# Fitting a small helical binder to a sigma factor

How do you hold on to a protein surface that offers so little grease? That is the problem at this site on an RNA polymerase sigma factor from Bacteroidota. Its middle is a helical stretch of glycine, alanine and serine, and around that stand lysines, histidines and other polar residues. A binder has to cover the small side chains while compensating the polar ones for any water it displaces.

Here is the target sequence: MVHAEDDKIVELLRNGATLEQGFRLLMHKYQEKVYWHIRRIVESHEDTDDVLQNTFIKAYRGFDNFEGRSSLFTWLYRIATNEALTHLKNKKSKSTLVLEEFHTGNSSALDHDFDEDKALQKLAIALEGLPEKQRIVFNMRYYDEMSYQDMSQILDTSVGALKASYHHAVKKIEAVLLA

And here is our starting design, a minibinder of 70 residues in four helices: SKKDELQILLATAEIPELAGLSEDELKEFVESMSDEDVAEALRLFEEFFNSNDQEEQKKIYEQIVAIVKR

Folding the sequences together gives this model.
Amino acid sequence: MVHAEDDKIVELLRNGATLEQGFRLLMHKYQEKVYWHIRRIVESHEDTDDVLQNTFIKAYRGFDNFEGRSSLFTWLYRIATNEALTHLKNKKSKSTLVLEEFHTGNSSALDHDFDEDKALQKLAIALEGLPEKQRIVFNMRYYDEMSYQDMSQILDTSVGALKASYHHAVKKIEAVLLA
Amino acid sequence: SKKDELQILLATAEIPELAGLSEDELKEFVESMSDEDVAEALRLFEEFFNSNDQEEQKKIYEQIVAIVKR
């Protein structure tokens, strides 16, 4: 099972004697993945670090609220997504826009040596052309390989609506990449 | 065609009221819809894809479902 190690982490986190060991394992396993998830939402390295720190602080302080109804992965990603979206709303409310270089991680399952820099640049342009929510749905499905059920719990959106949104996003991205 | 386009979107969205329909049955369902309902459903899907607000998206999706129920 993809999250079998998470059961061990949850067990450690529920025992006060092993809480810090459990949290170190949580960060070790998820810190990079959560970083890129946030980075693809807020698109700023500096903002990403702030949101990432707040995410793990909230996870540490709020673990007593983890009821085990969802996977640890889904629970953590919900916190991260909410923090990233709150950050974007606060930034737009202050009328501050910072354009920074966008960098995306590739799936580790693909071992390509073709013209990767040009493909990545076209993908970044295509993603910037998507509405924000649609871009988030694409990133979670494509980069994180997240199930629609997990996405539904994280985004509070039906599986059907997410599938339609992902399908639409893929078509728009393909149009840009083939241009 | 607009009806072909809507059929793809409805199949992808997995609307509960259309659950269990084969591809051919879904095509027949869409062909039976009025041109006005097809156009309204397509417009609502466009609004859905362009919305960044989760509550707005939920309302739009419910409107799409309501058209399907007609």

Every structure and binding effect we discuss is computed, and none is measured. A script chooses the mutations, and each variant is built on, and compared with, the best design so far, which I call the reference.

## Helix 1 and its surroundings

We begin with Ala11Ile, in the binder's first helix, where the alanine has no steady contact with the target. This variant is predicted to be a weaker binder than the reference, and it cannot be placed on the target with confidence. No lost contact explains that, though a branched side chain may sit poorly in this helix.

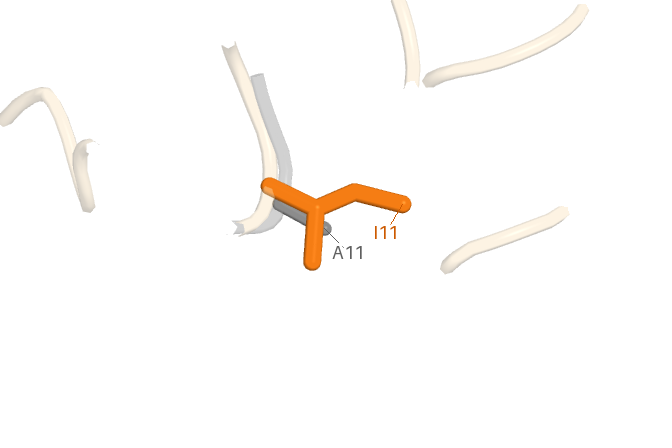
Ala11Ile, with the old side chain gray and the new one orange; target residues, otherwise blue, are too distant to be drawn here. Throughout, dashed lines are the polar contacts of just the one model drawn; a bond that most other predictions lack is treated as absent in the text.

Next comes Ile8Ser+Gln54Phe. The binder's Ile8 rests against target His167, while Gln54, over in helix 4, hydrogen-bonds to the backbone of target Leu155. The pair is expected to lower affinity, and no reliable pose emerges. Serine offers less packing surface and phenylalanine cannot supply that hydrogen bond, so either could be responsible.

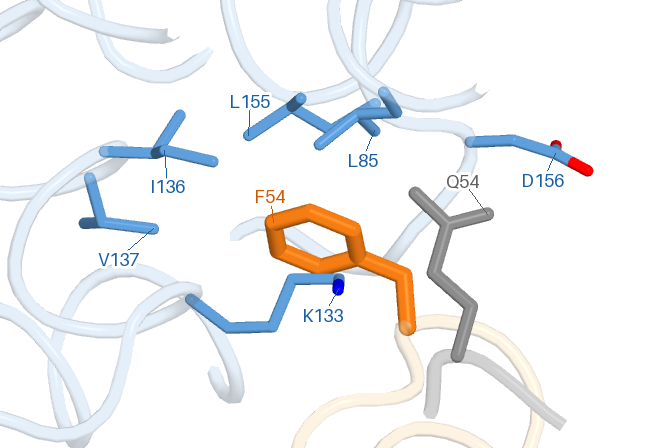
Gln54Phe, with target residues including Lys133, Leu155 and Asp156.

Now take Thr12Ile+Ala13Tyr. Binder Thr12 lies against target Lys163, Ala164 and His167, and Ala13 just grazes target Gly160, Ala161 and Ala164. In predicted binding, the advantage goes to the reference. The variant's placement is uncertain; perhaps tyrosine finds too little room where alanine approaches the target helix.

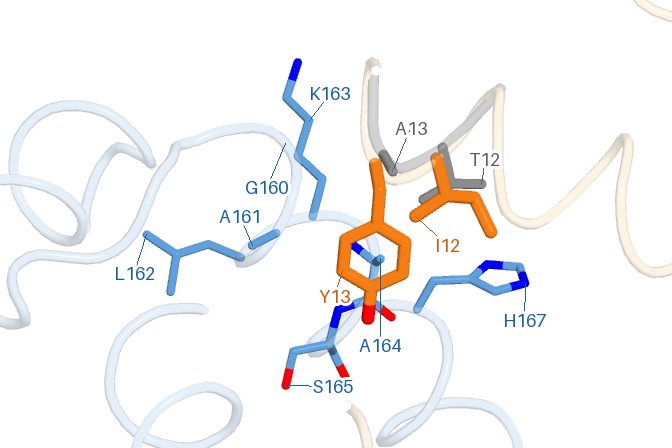
Thr12Ile+Ala13Tyr laid onto the reference pose, beside target residues Gly160 through Ser165 and His167.

Glu14Arg+Glu46Arg reverses two binder charges. Glu14, in the loop after helix 1, forms a salt bridge with target Lys163, and Glu46, in helix 3, brushes target His168. Introducing the arginines decreases the computed affinity and leaves no convincing complex. Repulsion from this lysine-rich surface is a natural suspect.

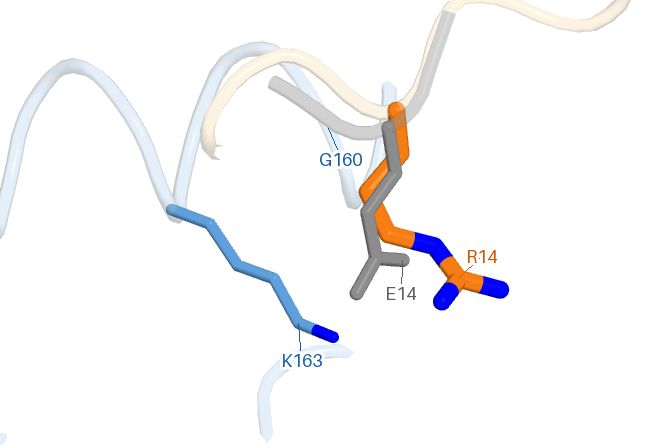
Glu14Arg laid onto the reference pose, near target Gly160 and Lys163.

## The face over the target helix

Consider Phe48Met+Phe49Tyr, in the binder's helix 3. Phe48 touches target Ala161; Phe49 covers target Ala164, Ser165 and His168, and its backbone hydrogen-bonds to Gln134. Here's the takeaway: predicted binding deteriorates. Without a trustworthy pose, this variant alone cannot tell us whether the lost ring or the added hydroxyl matters. Our reference is still the starting design.

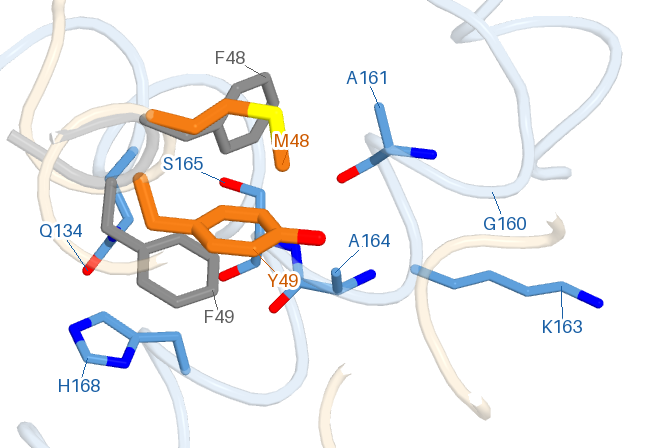
Phe48Met+Phe49Tyr laid onto the reference pose, with target residues including Gln134, Ala161, Ala164, Ser165 and His168.

The binder is now altered by Ile8Tyr+Thr12Tyr. Both old residues touch target His167, and Thr12 also meets target Lys163 and Ala164. The modelled grip tightens, and this variant becomes the reference.

Binder Tyr8 keeps the packing against His167 and adds a hydrogen bond to it, while Tyr12 covers the same residues as the threonine. Elsewhere, binder Gln54 gains packing against target Asp156, and Phe49 loses its backbone bond to target Gln134. Broad rings with polar tips plausibly suit this shallow, partly polar surface, although we cannot divide the credit between them.

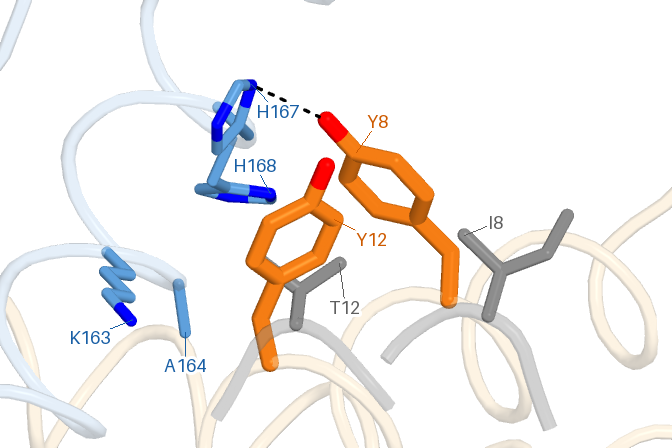
Ile8Tyr+Thr12Tyr, with target Lys163, Ala164, His167 and His168.

On that background we try Phe49Leu+Ser51Asp. Binder Phe49 now lies against target Gln134, Ala164, Ser165 and His168, and Ser51, in the following loop, makes a backbone hydrogen bond to target Lys133. This variant is predicted to be a far weaker binder, with no dependable pose. Leucine may cover the patch less well than a flat ring, or aspartate may disturb the loop.

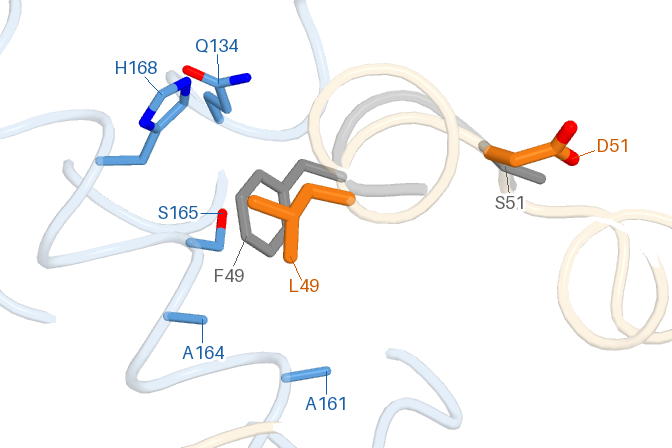
Phe49Leu+Ser51Asp, with target Gln134, Ala161, Ala164, Ser165 and His168.

What about Tyr8Phe+Glu46Tyr? Binder Tyr8 packs against and hydrogen-bonds to target His167. In this reference, binder Glu46 hydrogen-bonds to target Gln134 and His168 and forms a salt bridge with Lys172. These mutations are expected to lower affinity sharply, and the docking becomes uncertain. Removing a hydroxyl and a carboxylate probably costs polar contacts at both positions.

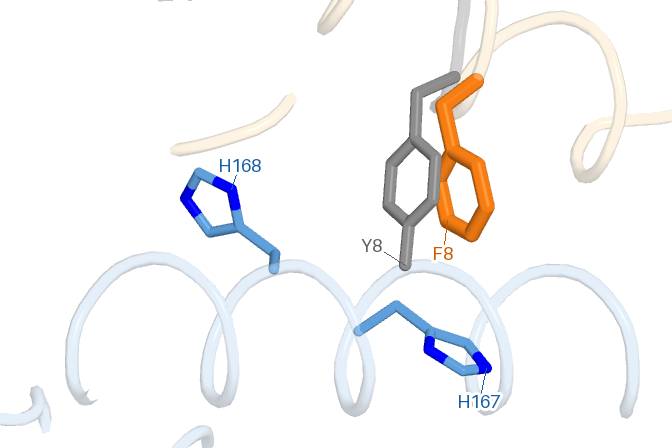
Tyr8Phe laid onto the reference pose, beside target His167 and His168.

## Behind the interface and along its edges

Phe45Met+Val65Ile changes positions in binder helices 3 and 4, neither in steady contact with the target. Against the reference, the predicted advantage goes to the variant, by a wide margin, and we carry both mutations forward. The new residues make no steady target contact either, so contacts do not explain the gain. Better packing within the binder is one possibility, and either mutation might supply it.

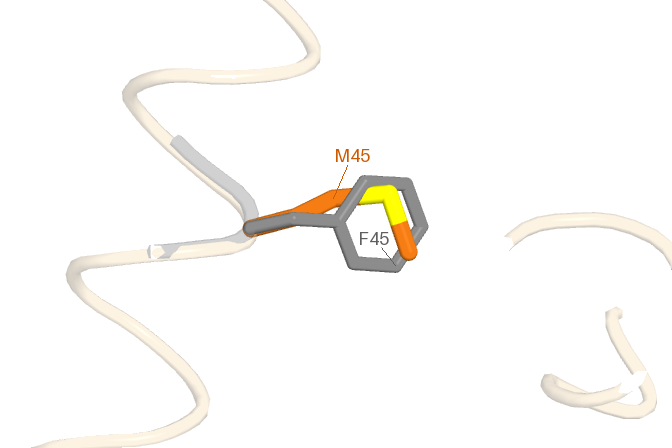
Phe45Met, with no target residue near enough to be drawn.

Back in helix 1, we have Glu5Tyr+Tyr12Arg. Binder Glu5 only skims target His168, whereas Tyr12 spans target Lys163, Ala164 and His167. Introducing this pair greatly decreases the predicted affinity, and no clear binding mode remains. Arginine beside target Lys163 may be repelled, though the mutation at position 5 could contribute.

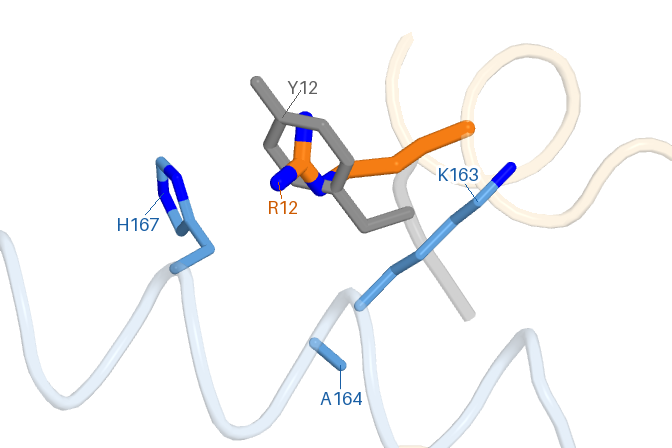
Tyr12Arg, with target Lys163, Ala164 and His167.

In Leu9Ile+Gln54Tyr, we change a helix 1 leucine that touches target His168, and a glutamine that now packs against target Asp156 and hydrogen-bonds to its backbone. The takeaway is that computed binding deteriorates badly. There is no reliable pose to inspect, but isoleucine branches closer to the backbone than leucine, and tyrosine is a poor geometric substitute for an amide. Either might spoil the fit.

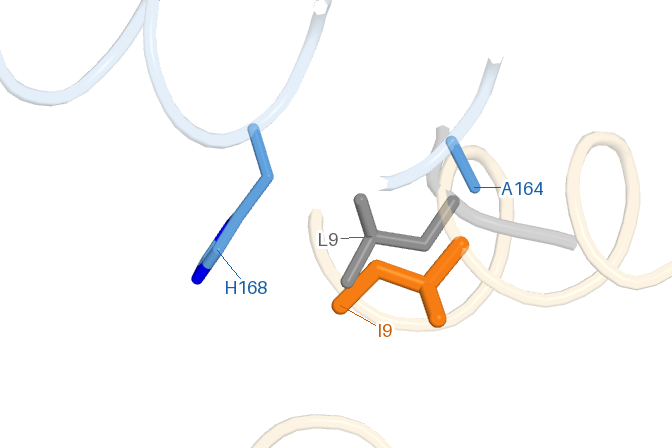
Leu9Ile laid onto the reference pose, near target Ala164 and His168.

Val30Ile adds a single carbon in the binder's helix 2, at a position without lasting target contact. The modelled grip loosens considerably. Ile30 likewise has no steady target partner, while binder Gln54 loses its packing against target Asp156. That hardly accounts for so large an effect; a shift in the binder's helices is only a guess.

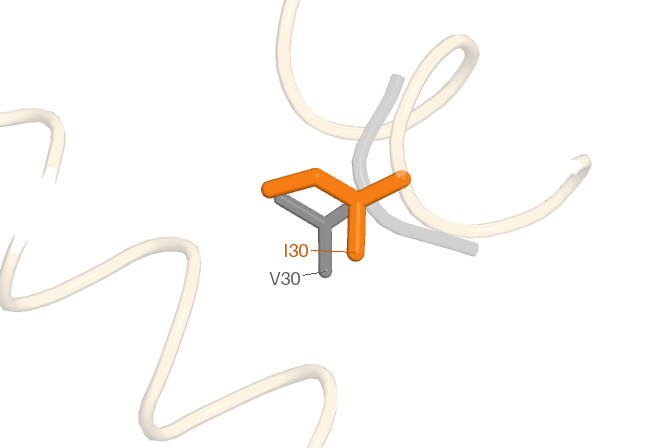
Val30Ile, with no target residue within drawing range.

## Contacts from helices 3 and 4

Gln57Glu swaps an amide for a carboxylate in helix 4, where the binder's glutamine hydrogen-bonds to target Thr157. This variant is predicted to bind far more weakly than the reference, and its position on the target is unresolved. The shape barely changes, so we suspect chemistry: glutamate's side chain cannot donate a hydrogen bond, and it brings negative charge near target Asp156.

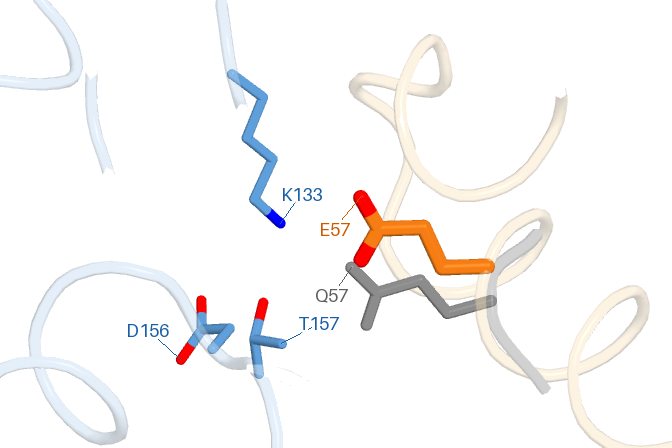
Gln57Glu laid onto the reference pose, with target Lys133, Asp156 and Thr157.

Now we take Phe48Met alone, replacing the binder ring that rests on target Ala161. This mutation is expected to raise affinity, and it joins the reference. Met48 makes only glancing contact with Ala161, so added contact is not the explanation; a flexible chain may let its neighbours settle better. This casts suspicion on Phe49Tyr in the earlier pairing, although the background has changed since then.

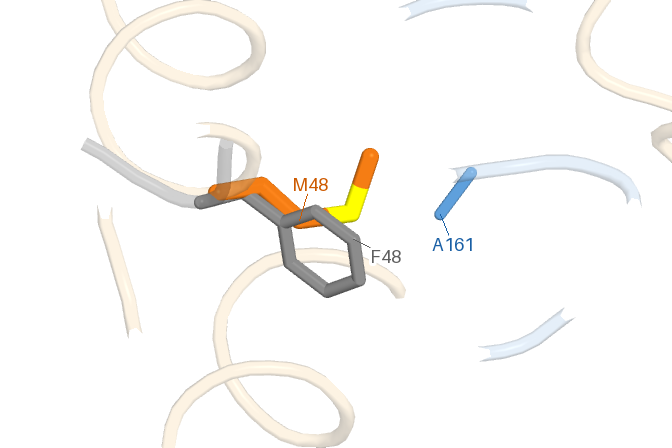
Phe48Met, beside target Ala161.

## Around the target's lysines and histidines

Next is Tyr12His+Glu14Gln. Binder Tyr12 covers target Lys163, Ala164 and His167, while Glu14 touches target Gly160 and Lys163 and pairs with the lysine's charge. The predicted advantage lies heavily with the reference, and the variant finds no convincing pose. A smaller ring and a neutral amide could weaken the packing and the charge attraction, respectively.

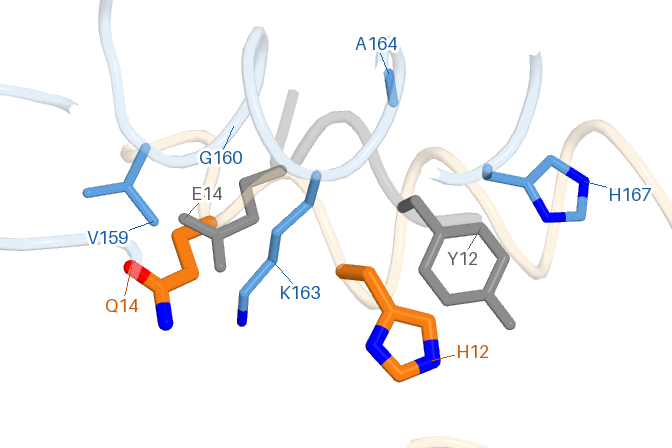
Tyr12His+Glu14Gln, with target Val159, Gly160, Lys163, Ala164 and His167.

Glu46Met changes only the binder glutamate that bonds to target Gln134, His168 and Lys172. Introducing methionine decreases the computed affinity steeply, and the complex is no longer modelled with confidence. An uncharged, oily side chain cannot reproduce that network of hydrogen bonds and charge pairing, which is the likely cause.

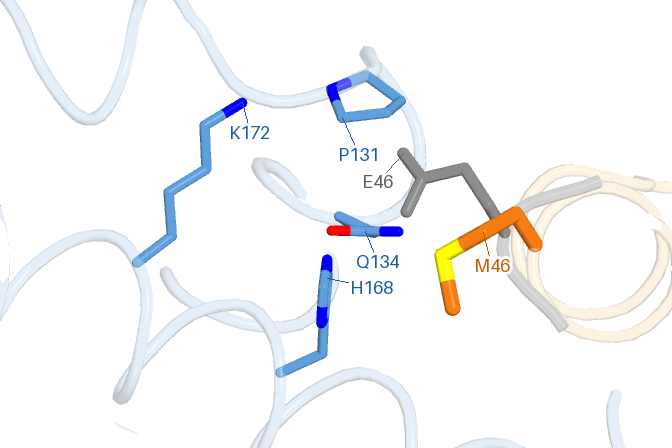
Glu46Met, with target Pro131, Gln134, His168 and Lys172.

With Tyr12Met+Gln54Glu, we replace the binder's ring over target Lys163, Ala164 and His167, and its amide at the backbone of target Asp156. The takeaway here is that predicted binding deteriorates.

Met12 still touches Lys163 and Ala164 but loses His167, and Glu54 merely grazes Asp156, without the hydrogen bond. Binder Tyr8, Leu9 and Glu14 also lose their packing against target Lys171, His168 and Lys163, respectively. Both reduced coverage and a missing hydrogen-bond donor are plausible causes.

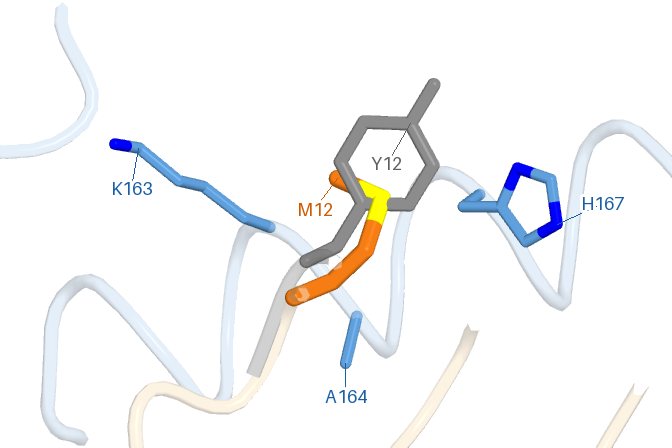
Tyr12Met, with target Lys163, Ala164 and His167.

The binder is next altered by Tyr12Phe+Gln57Ser, changing that same ring and the glutamine that bonds to target Thr157. Its modelled grip loosens, so the reference stands. Phe12 preserves the contacts with target Lys163, Ala164 and His167, whereas Ser57 has no steady target partner. Serine is probably too short, though we cannot exclude a role for the tyrosine hydroxyl.

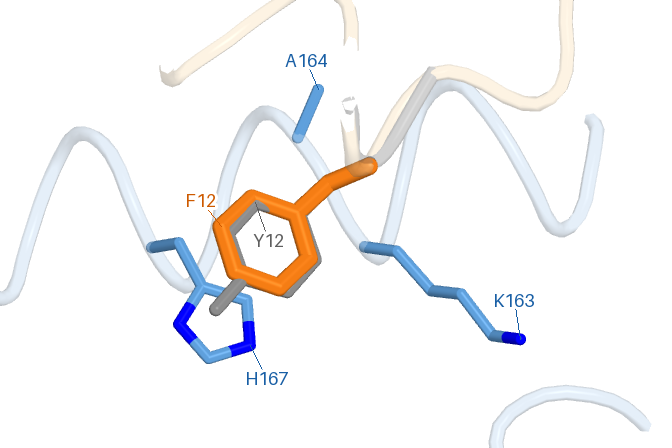
Tyr12Phe, with target Lys163, Ala164 and His167.

## The interface as a whole

The best design carries Ile8Tyr+Thr12Tyr+Phe45Met+Phe48Met+Val65Ile. It is predicted to bind far better than the starting design, and its interface is modelled with confidence.

Here is its sequence: SKKDELQYLLAYAEIPELAGLSEDELKEFVESMSDEDVAEALRLMEEMFNSNDQEEQKKIYEQIIAIVKR

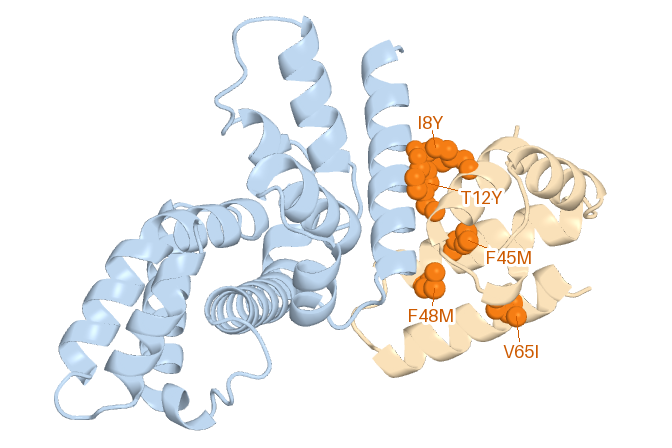
The whole final complex, with the target pale blue, the binder pale orange, and side chains that differ from the start as orange spheres.

So what does this target want? The predictions favor aromatic cover along its helix: binder Tyr8 against target His167 and Lys171, Tyr12 over target Lys163, Ala164 and His167, and Phe49 over target Gln134, Ala164, Ser165 and His168, with binder Leu9 alongside. These positions change only in paired mutations, so their individual preferences remain inferences.

Around that cover, the predictions favor polar groups matched to their neighbours. Binder Glu14 and Glu46 supply acids for target Lys163 and Lys172, while binder Gln54 and Gln57 supply neutral amides for the target loop at Asp156 and Thr157. Single mutations make the case clearest for Glu46 and Gln57. Binder Asn50, never varied, meets target Pro131 and Gln134, and the backbone of Ser51 bonds to target Lys133.

In supporting positions, the predictions favor methionine at binder position 48, and Met45 together with Ile65. They argue against positive charge facing the lysines, acids facing the Asp156 loop, and isoleucine at binder positions 11 or 30. Even a residue with no steady target contact can move predicted binding a long way.